The target was an aspartyl protease from Thermoprotei.

Target sequence: MESGRTVRGWYSDRERPPVPCIRLKVYTPSERYLAEIDANVDTGFSGSLLISPDLYIKLGLALYEEPEVVRGSVAGGYFIDLRVSNGIVELNGLRTACKIYTALLAKKNLVGRALLNRFRLVLDGKSGVVEVEL

Starting minibinder sequence: NPNAERLEAFKKYLEALKKAKEKNEEKAGEILKEIEELRKKIREIDLEEAIEFFGGSENELFNLYAVLKPEGQKKVIEILKKI

Here is the predicted structure of the unmutated complex.
């Protein structure tokens, strides 16, 4: 069943006001399973996945890194250095080759437009519903 | 000097990471074991000496963060915030 499937996320009370979250799976570039993680939906983030440094280290993603850091911009017009790994991210059964980012000051896991744009995404804050549809 | 051994272990750790990146995932397995053993040896490394020896850029601070105990990790974050 490859079409019409919907998976649900949730609005997390870890933040105020609650933040839309989804659960996704992370694999090595050779599709070896690493983890299932929770990430905040952030349509302002242009990349695929940014994770905390502790998670990045725990998953061993340093082994699949690109040789150079990438400068990412943040709100307010200044830039930070991002470590960038290669990996595969699975959402609603779709595996996508992704860049996976981290920085020492990152405190949250974010999923952004480079992955989200492959789906119909419903964020209904009034009913507390998050849906991800192929 | 006990910290000289830790500095040498950290150098070997960085070299092992580089070798692992050059191999495909299937061939990296023995290097991964070496990396884990080296991490155990360098948990108590003196942060100020490591920065003096290896440098204190954000990238080098990340490499130190990855091997330090929580107390050292806090210090790395404090140093980064001053930059």

Nothing here was measured; every structure and every effect on binding is a computed prediction.

Predicted binding after A66K was far worse than that of the starting design, which served as the baseline. The binder's Ala66, in helix 4, had rested against target Ile57, and with lysine there the complex could not be modelled with confidence. A long, charged side chain probably did not suit a hydrophobic spot that a methyl group had filled.

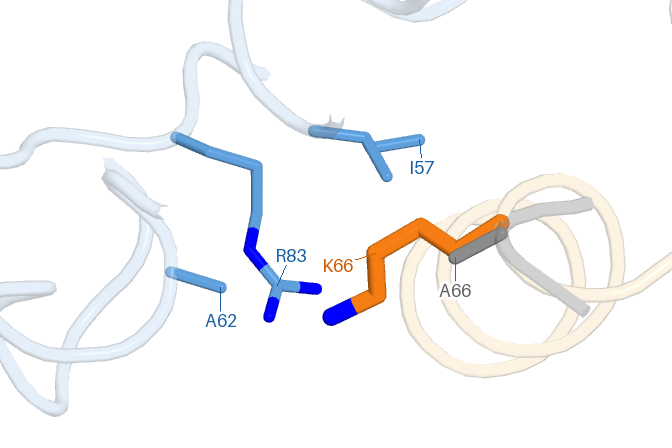
A66K beside target Ile57, Ala62 and Arg83, with the old side chain in gray, the new one in orange and target residues in blue. The close-ups each come from a single predicted structure, whose polar contacts are dashed; the discussion ignores those that don't recur across predictions.

L61N seemed to leave the computed affinity much lower. The binder's Leu61, also in helix 4, had only grazed target Leu104, yet the asparagine variant had no reliable binding mode. So slight a contact hardly explained the loss; the leucine may have been supporting the binder's own structure, and asparagine is both polar and a poor helix former.

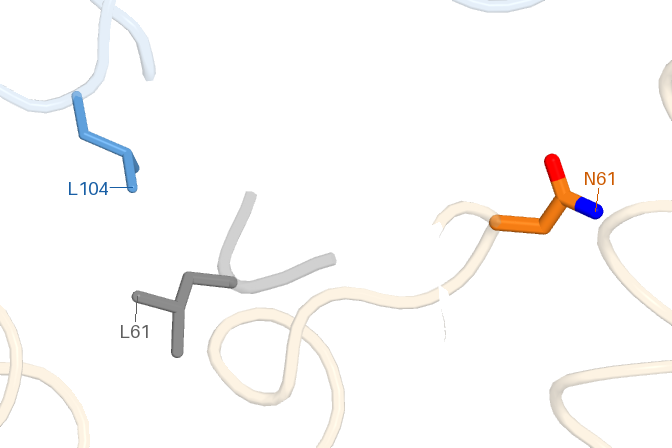
L61N near target Leu104, with the variant laid onto the earlier design's pose.

Judged against the baseline, the N63T variant's predicted hold on the target was far looser. Asn63, in binder helix 4, had hydrogen-bonded to target Arg83, and with threonine the binder's placement became uncertain. Threonine's hydroxyl lies closer to the backbone and may not have reached the arginine.

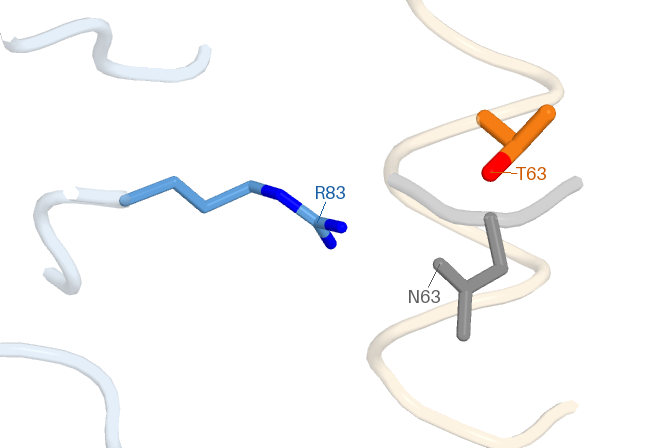
N63T next to target Arg83.

When N63D and L80E were made together, predicted binding went up. The binder's Asp63 turned the hydrogen bond with target Arg83 into a salt bridge, while Glu80, in helix 5, lay against target Leu104 and Leu105 as the leucine had. New packing also appeared between binder Lys21 and target Glu65, binder Glu25 and target Ser30, and binder Val76 and target Leu104. The charge pair was the most obvious explanation, but neither mutation was tested alone. Both were carried forward as the new baseline.

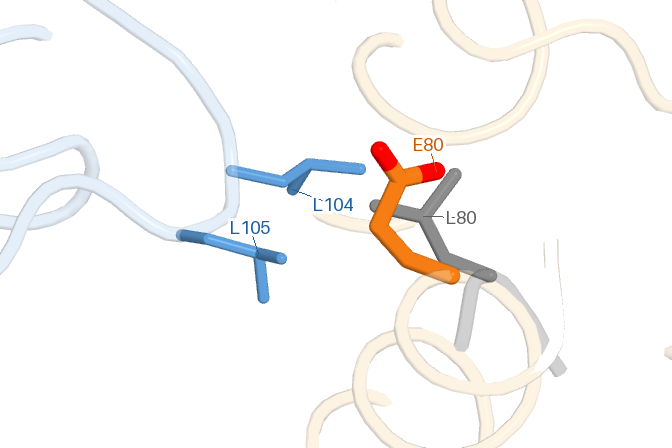
L80E alongside target Leu104 and Leu105.

With L32Y in place, the binder was predicted to roughly match the baseline. Tyrosine at this helix 2 position leaned on target Leu63, just as leucine had. Elsewhere, binder Asn59 gained contact with target Val69 and binder Glu25 lost its packing against target Ser30. The ring apparently offered little beyond what leucine supplied, and Leu32 stayed.

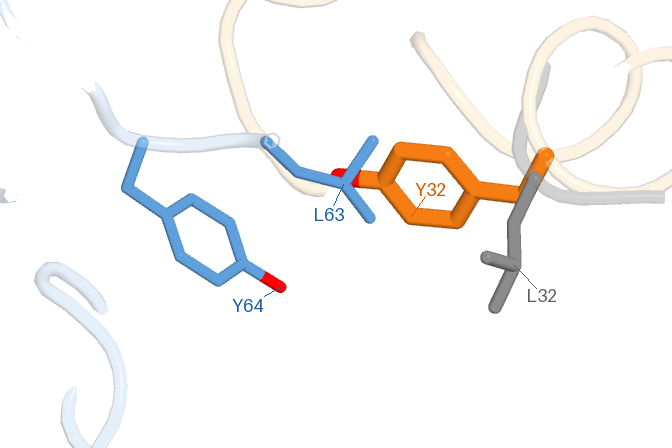
L32Y with target Leu63 and Tyr64.

Modelled binding after K21E and E80W was much weaker than the baseline's. Lys21, in binder helix 1, had touched target Glu65 and Pro67 and formed a salt bridge with that glutamate, while binder Glu80 had lain against target Leu104 and Leu105. The variant gave no trustworthy complex. Reversing the charge opposite target Glu65 was a plausible cause, although the bulky tryptophan could also have contributed.

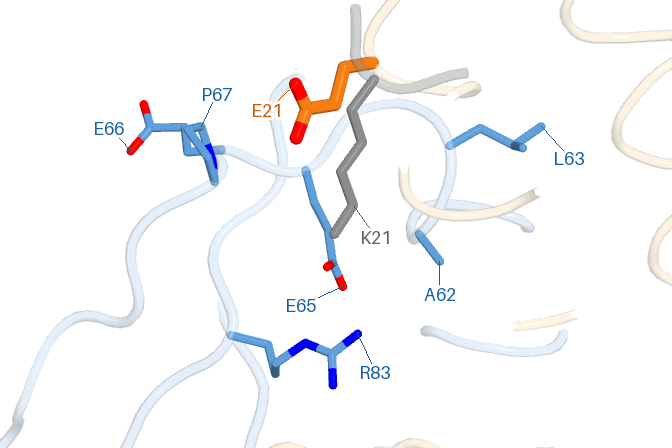
K21E among target Ala62, Leu63, Glu65, Glu66, Pro67 and Arg83.

L32W together with E58Y appeared to leave predicted affinity far lower. Binder Leu32 had contacted target Leu63, and Glu58, in helix 4, had sat against target Ile80 and Asp81, hydrogen-bonding to the latter's backbone. With both aromatics present, the binder could not be placed reliably. Either ring might have crowded its site, and their effects could not be separated.

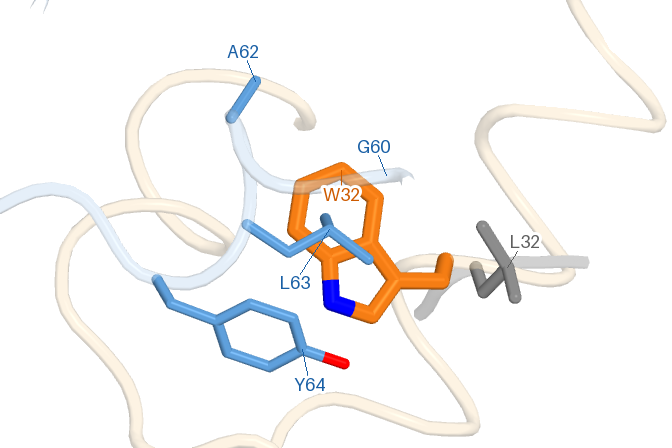
L32W near target Gly60, Ala62, Leu63 and Tyr64, with the variant laid onto the earlier design's pose.

Compared with the baseline, the variant carrying E25Y and I77V had a much looser computed grip. Glu25, in binder helix 2, had hydrogen-bonded to target Thr28 and Ser30 and rested on target Tyr64; Ile77, in helix 5, had covered target Leu104 and Leu105. No dependable structure of the new complex emerged. Tyrosine presumably could not reproduce the carboxylate's hydrogen bonds, and valine offered less hydrophobic surface, so either could have been responsible.

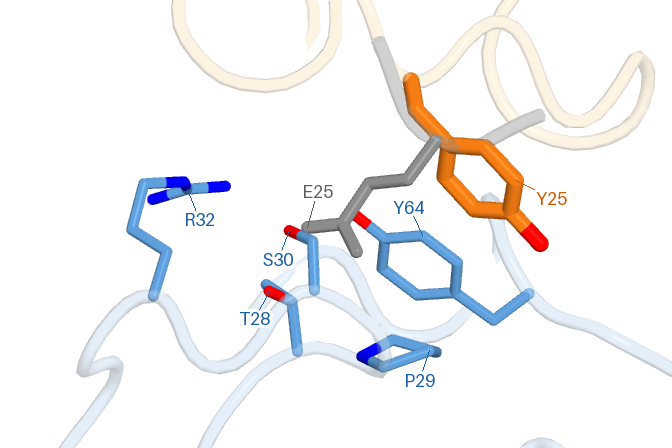
E25Y facing target Thr28, Pro29, Ser30, Arg32 and Tyr64.

When E58H was made, the expected binding strength rose. The binder's Glu58 had held a negative charge close to target Asp81. Histidine kept contact with that aspartate but gave up the hydrogen bond to its backbone and the packing against target Ile80, and binder Val76 lost touch with target Leu104. Relief of the repulsion probably outweighed those losses. His58 joined Asp63 and Glu80 in the baseline.

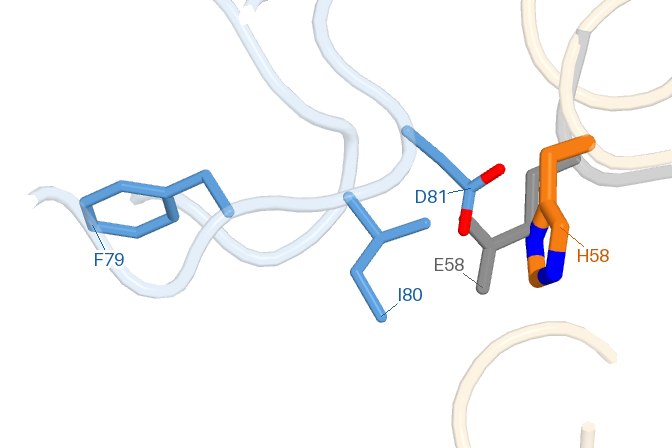
E58H beside target Phe79, Ile80 and Asp81.

With Q73H in place, the binder was predicted to fall far short of the baseline. Gln73, in binder helix 5, had made only glancing contact with target Asp54, and the histidine variant found no convincing position on the target. The contacts did not explain so large an effect.

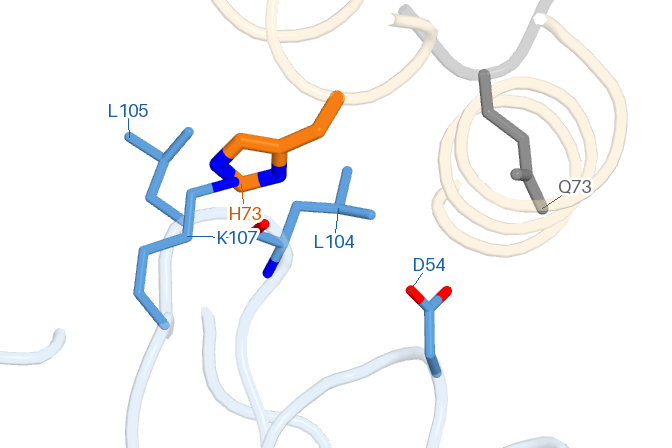
Q73H with target Asp54, Leu104, Leu105 and Lys107, the variant laid onto the earlier design's pose.

Computed binding after H58Y was worse than the baseline's. Where binder His58 had touched just target Asp81, tyrosine also reached target Val69 and Leu104 and hydrogen-bonded to the backbones of target Asp81 and Leu104. Among other shifts, binder Lys21 traded packing against target Glu65 for target Leu63, and binder Glu25 exchanged a hydrogen bond to the target Ser30 backbone for one to target Tyr64. The larger ring may have nudged the whole binder into a poorer fit despite the added contacts, and His58 was retained.

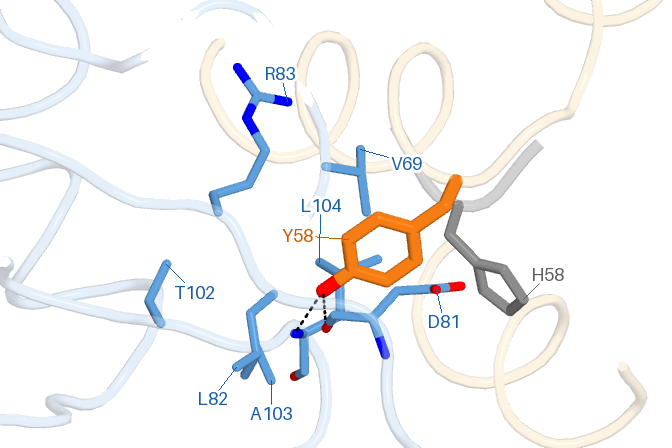
H58Y among target Val69, Asp81, Arg83, Thr102 and Leu104.

A28V seemed to lower the modelled affinity greatly. Ala28, in binder helix 2, had just brushed target Leu63, and valine made no consistent target contact. Binder Glu25 also lost its hydrogen bond to the backbone of target Ser30. These small changes accounted poorly for the result; a β-branched side chain may simply have fitted the helix badly.

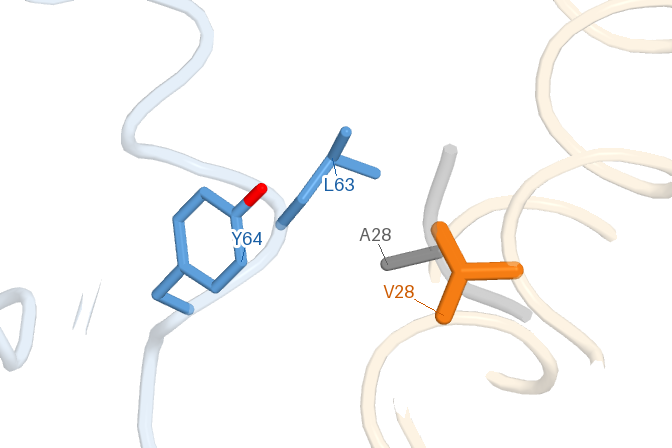
A28V near target Leu63 and Tyr64.

Judged against the baseline, the K21R variant's predicted hold was firmer. Like lysine, the binder's Arg21 formed a salt bridge with target Glu65 and lay near the like charge of target Arg83. It also hydrogen-bonded to the backbone of target Ala62 and packed against target Leu63, while binder Glu25 swapped its bond to the target Ser30 backbone for one to target Tyr64. The broad guanidinium group probably helped by engaging the acid and the backbone at once. Arg21 was carried into the baseline.

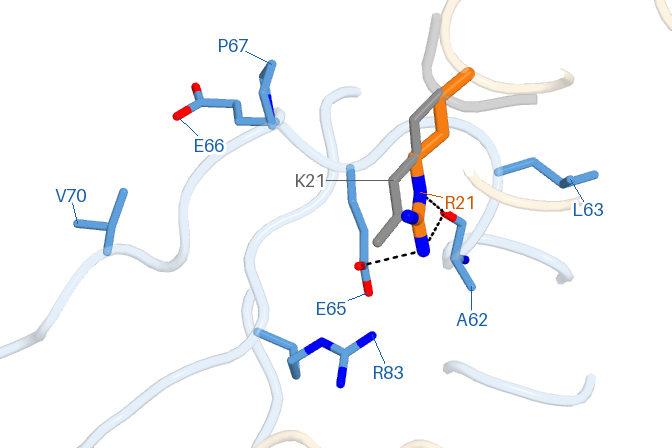
K21R with target Ala62, Leu63, Glu65, Pro67 and Arg83.

When E25M and D63Y were introduced, predicted binding dropped steeply. Binder Met25 still lay against target Tyr64 but had none of the glutamate's hydrogen bonds to target Thr28, Ser30 and Tyr64, nor its salt bridge with target Arg32. Binder Tyr63 contacted target Ala62 and hydrogen-bonded to target Glu65 and Arg83, at the cost of the salt bridge to that arginine. Binder Asn59 also lost contacts with target Val69 and Arg83. Each mutation removed a charge pair, a likely cause of the drop, though their shares were unknown.

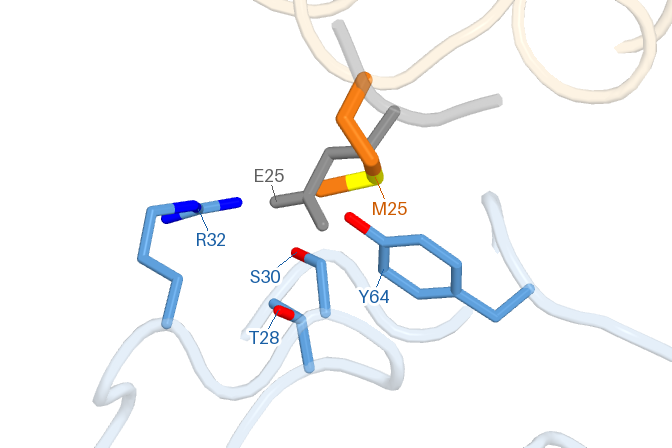
E25M opposite target Thr28, Ser30, Arg32 and Tyr64.

With F62W in place, the binder was expected to underperform the baseline. Phe62, in binder helix 4, had nestled among target Pro53, Tyr56, Ile57, Arg83, Thr102 and Leu104. Tryptophan kept all of these except the proline, which binder Tyr65 picked up, and binder Asn59 came away from target Val69. The pocket apparently admitted an indole but was better shaped for a phenyl ring.

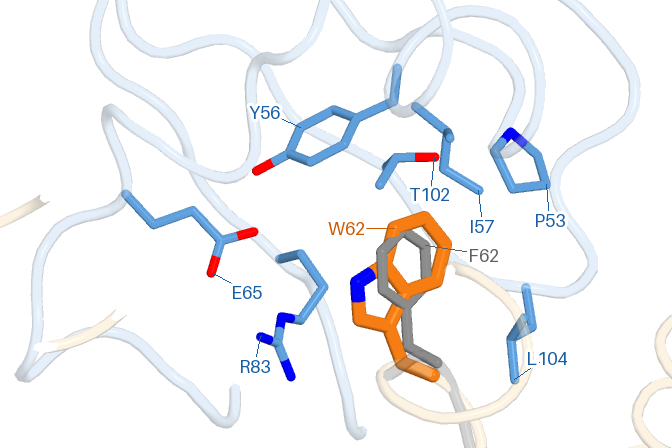
F62W surrounded by target Pro53, Tyr56, Ile57, Arg83, Thr102 and Leu104.

Predicted binding after R21H was far poorer than the baseline's. The binder's His21 preserved the hydrogen bond to the target Ala62 backbone and the packing against target Leu63 and Glu65, but not the salt bridge. New contacts from binder Leu17 to target Ala62 and from binder Glu25 to target Ser30 did not compensate. Taken with the lysine, arginine and glutamate variants, this suggested that the position needed a positive charge facing target Glu65.

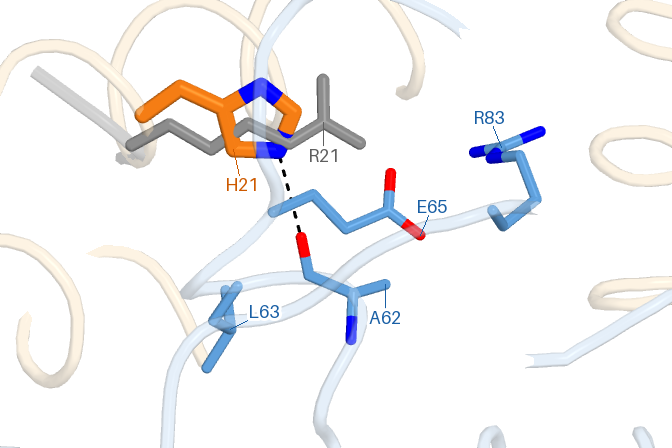
R21H beside target Ala62, Leu63, Glu65 and Arg83.

L61K appeared to leave the computed affinity much lower. Lysine, like the binder's Leu61, only skimmed target Leu104. Binder Val76 gained contact with that target leucine, and binder Lys81 came near the like charge of target Lys107. That repulsion may have mattered, but since asparagine had also fared badly here, a hydrophobic role for Leu61 within the binder seemed the simpler inference. The baseline was unchanged.

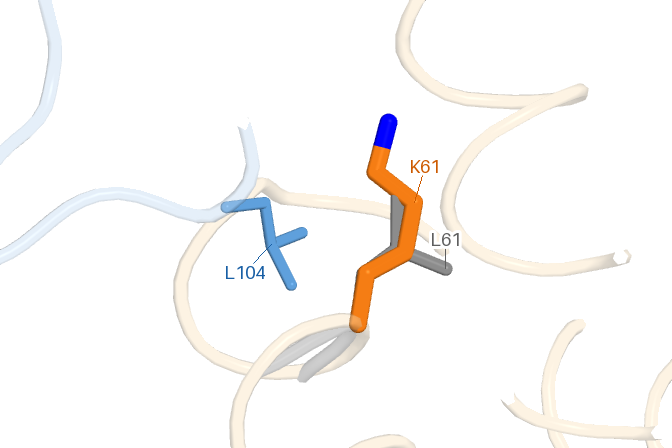
L61K next to target Leu104.

The best design overall carried K21R, E58H, N63D and L80E. It was predicted to bind far better than the starting design, and its interface was modelled with confidence.

Final sequence: NPNAERLEAFKKYLEALKKAREKNEEKAGEILKEIEELRKKIREIDLEEAIEFFGGSHNELFDLYAVLKPEGQKKVIEIEKKI

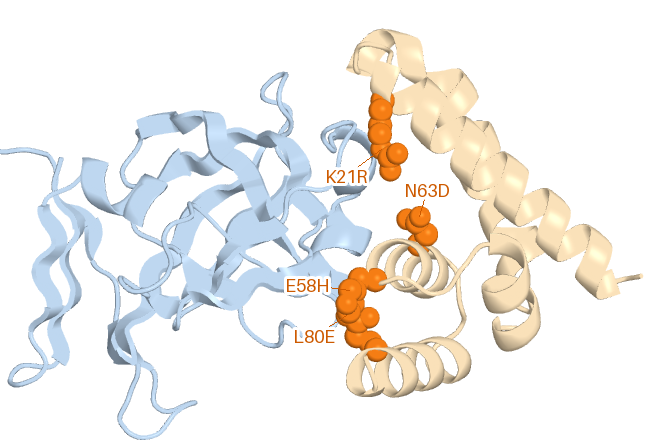
The whole final complex, with the target in pale blue, the binder in pale orange and the side chains that differ from the start as orange spheres.

Against this target, the predictions favored a hydrophobic centre on binder helix 4: Phe62 in the pocket around target Tyr56, Ile57 and Leu104, a small Ala66 against target Ile57, and Tyr65 packing nearby while hydrogen-bonding to target Asp54. Binder Ile77, Glu80 and Lys81 covered the patch formed by target Leu104 and Leu105, and either leucine or tyrosine at binder position 32 served against target Leu63.

Around that centre they favored complementary charges, with binder Arg21 facing target Glu65, binder Asp63 facing target Arg83, and binder Glu25 engaging target Arg32 and the neighbouring hydroxyls. Beside target Asp81, histidine at binder position 58 was preferred to glutamate or tyrosine. The predictions went against variants that gave up those salt bridges, enlarged binder Ala28, Phe62 or Ala66, made binder Leu61 polar, or replaced binder Gln73 with histidine, even where the original side chain scarcely reached the target.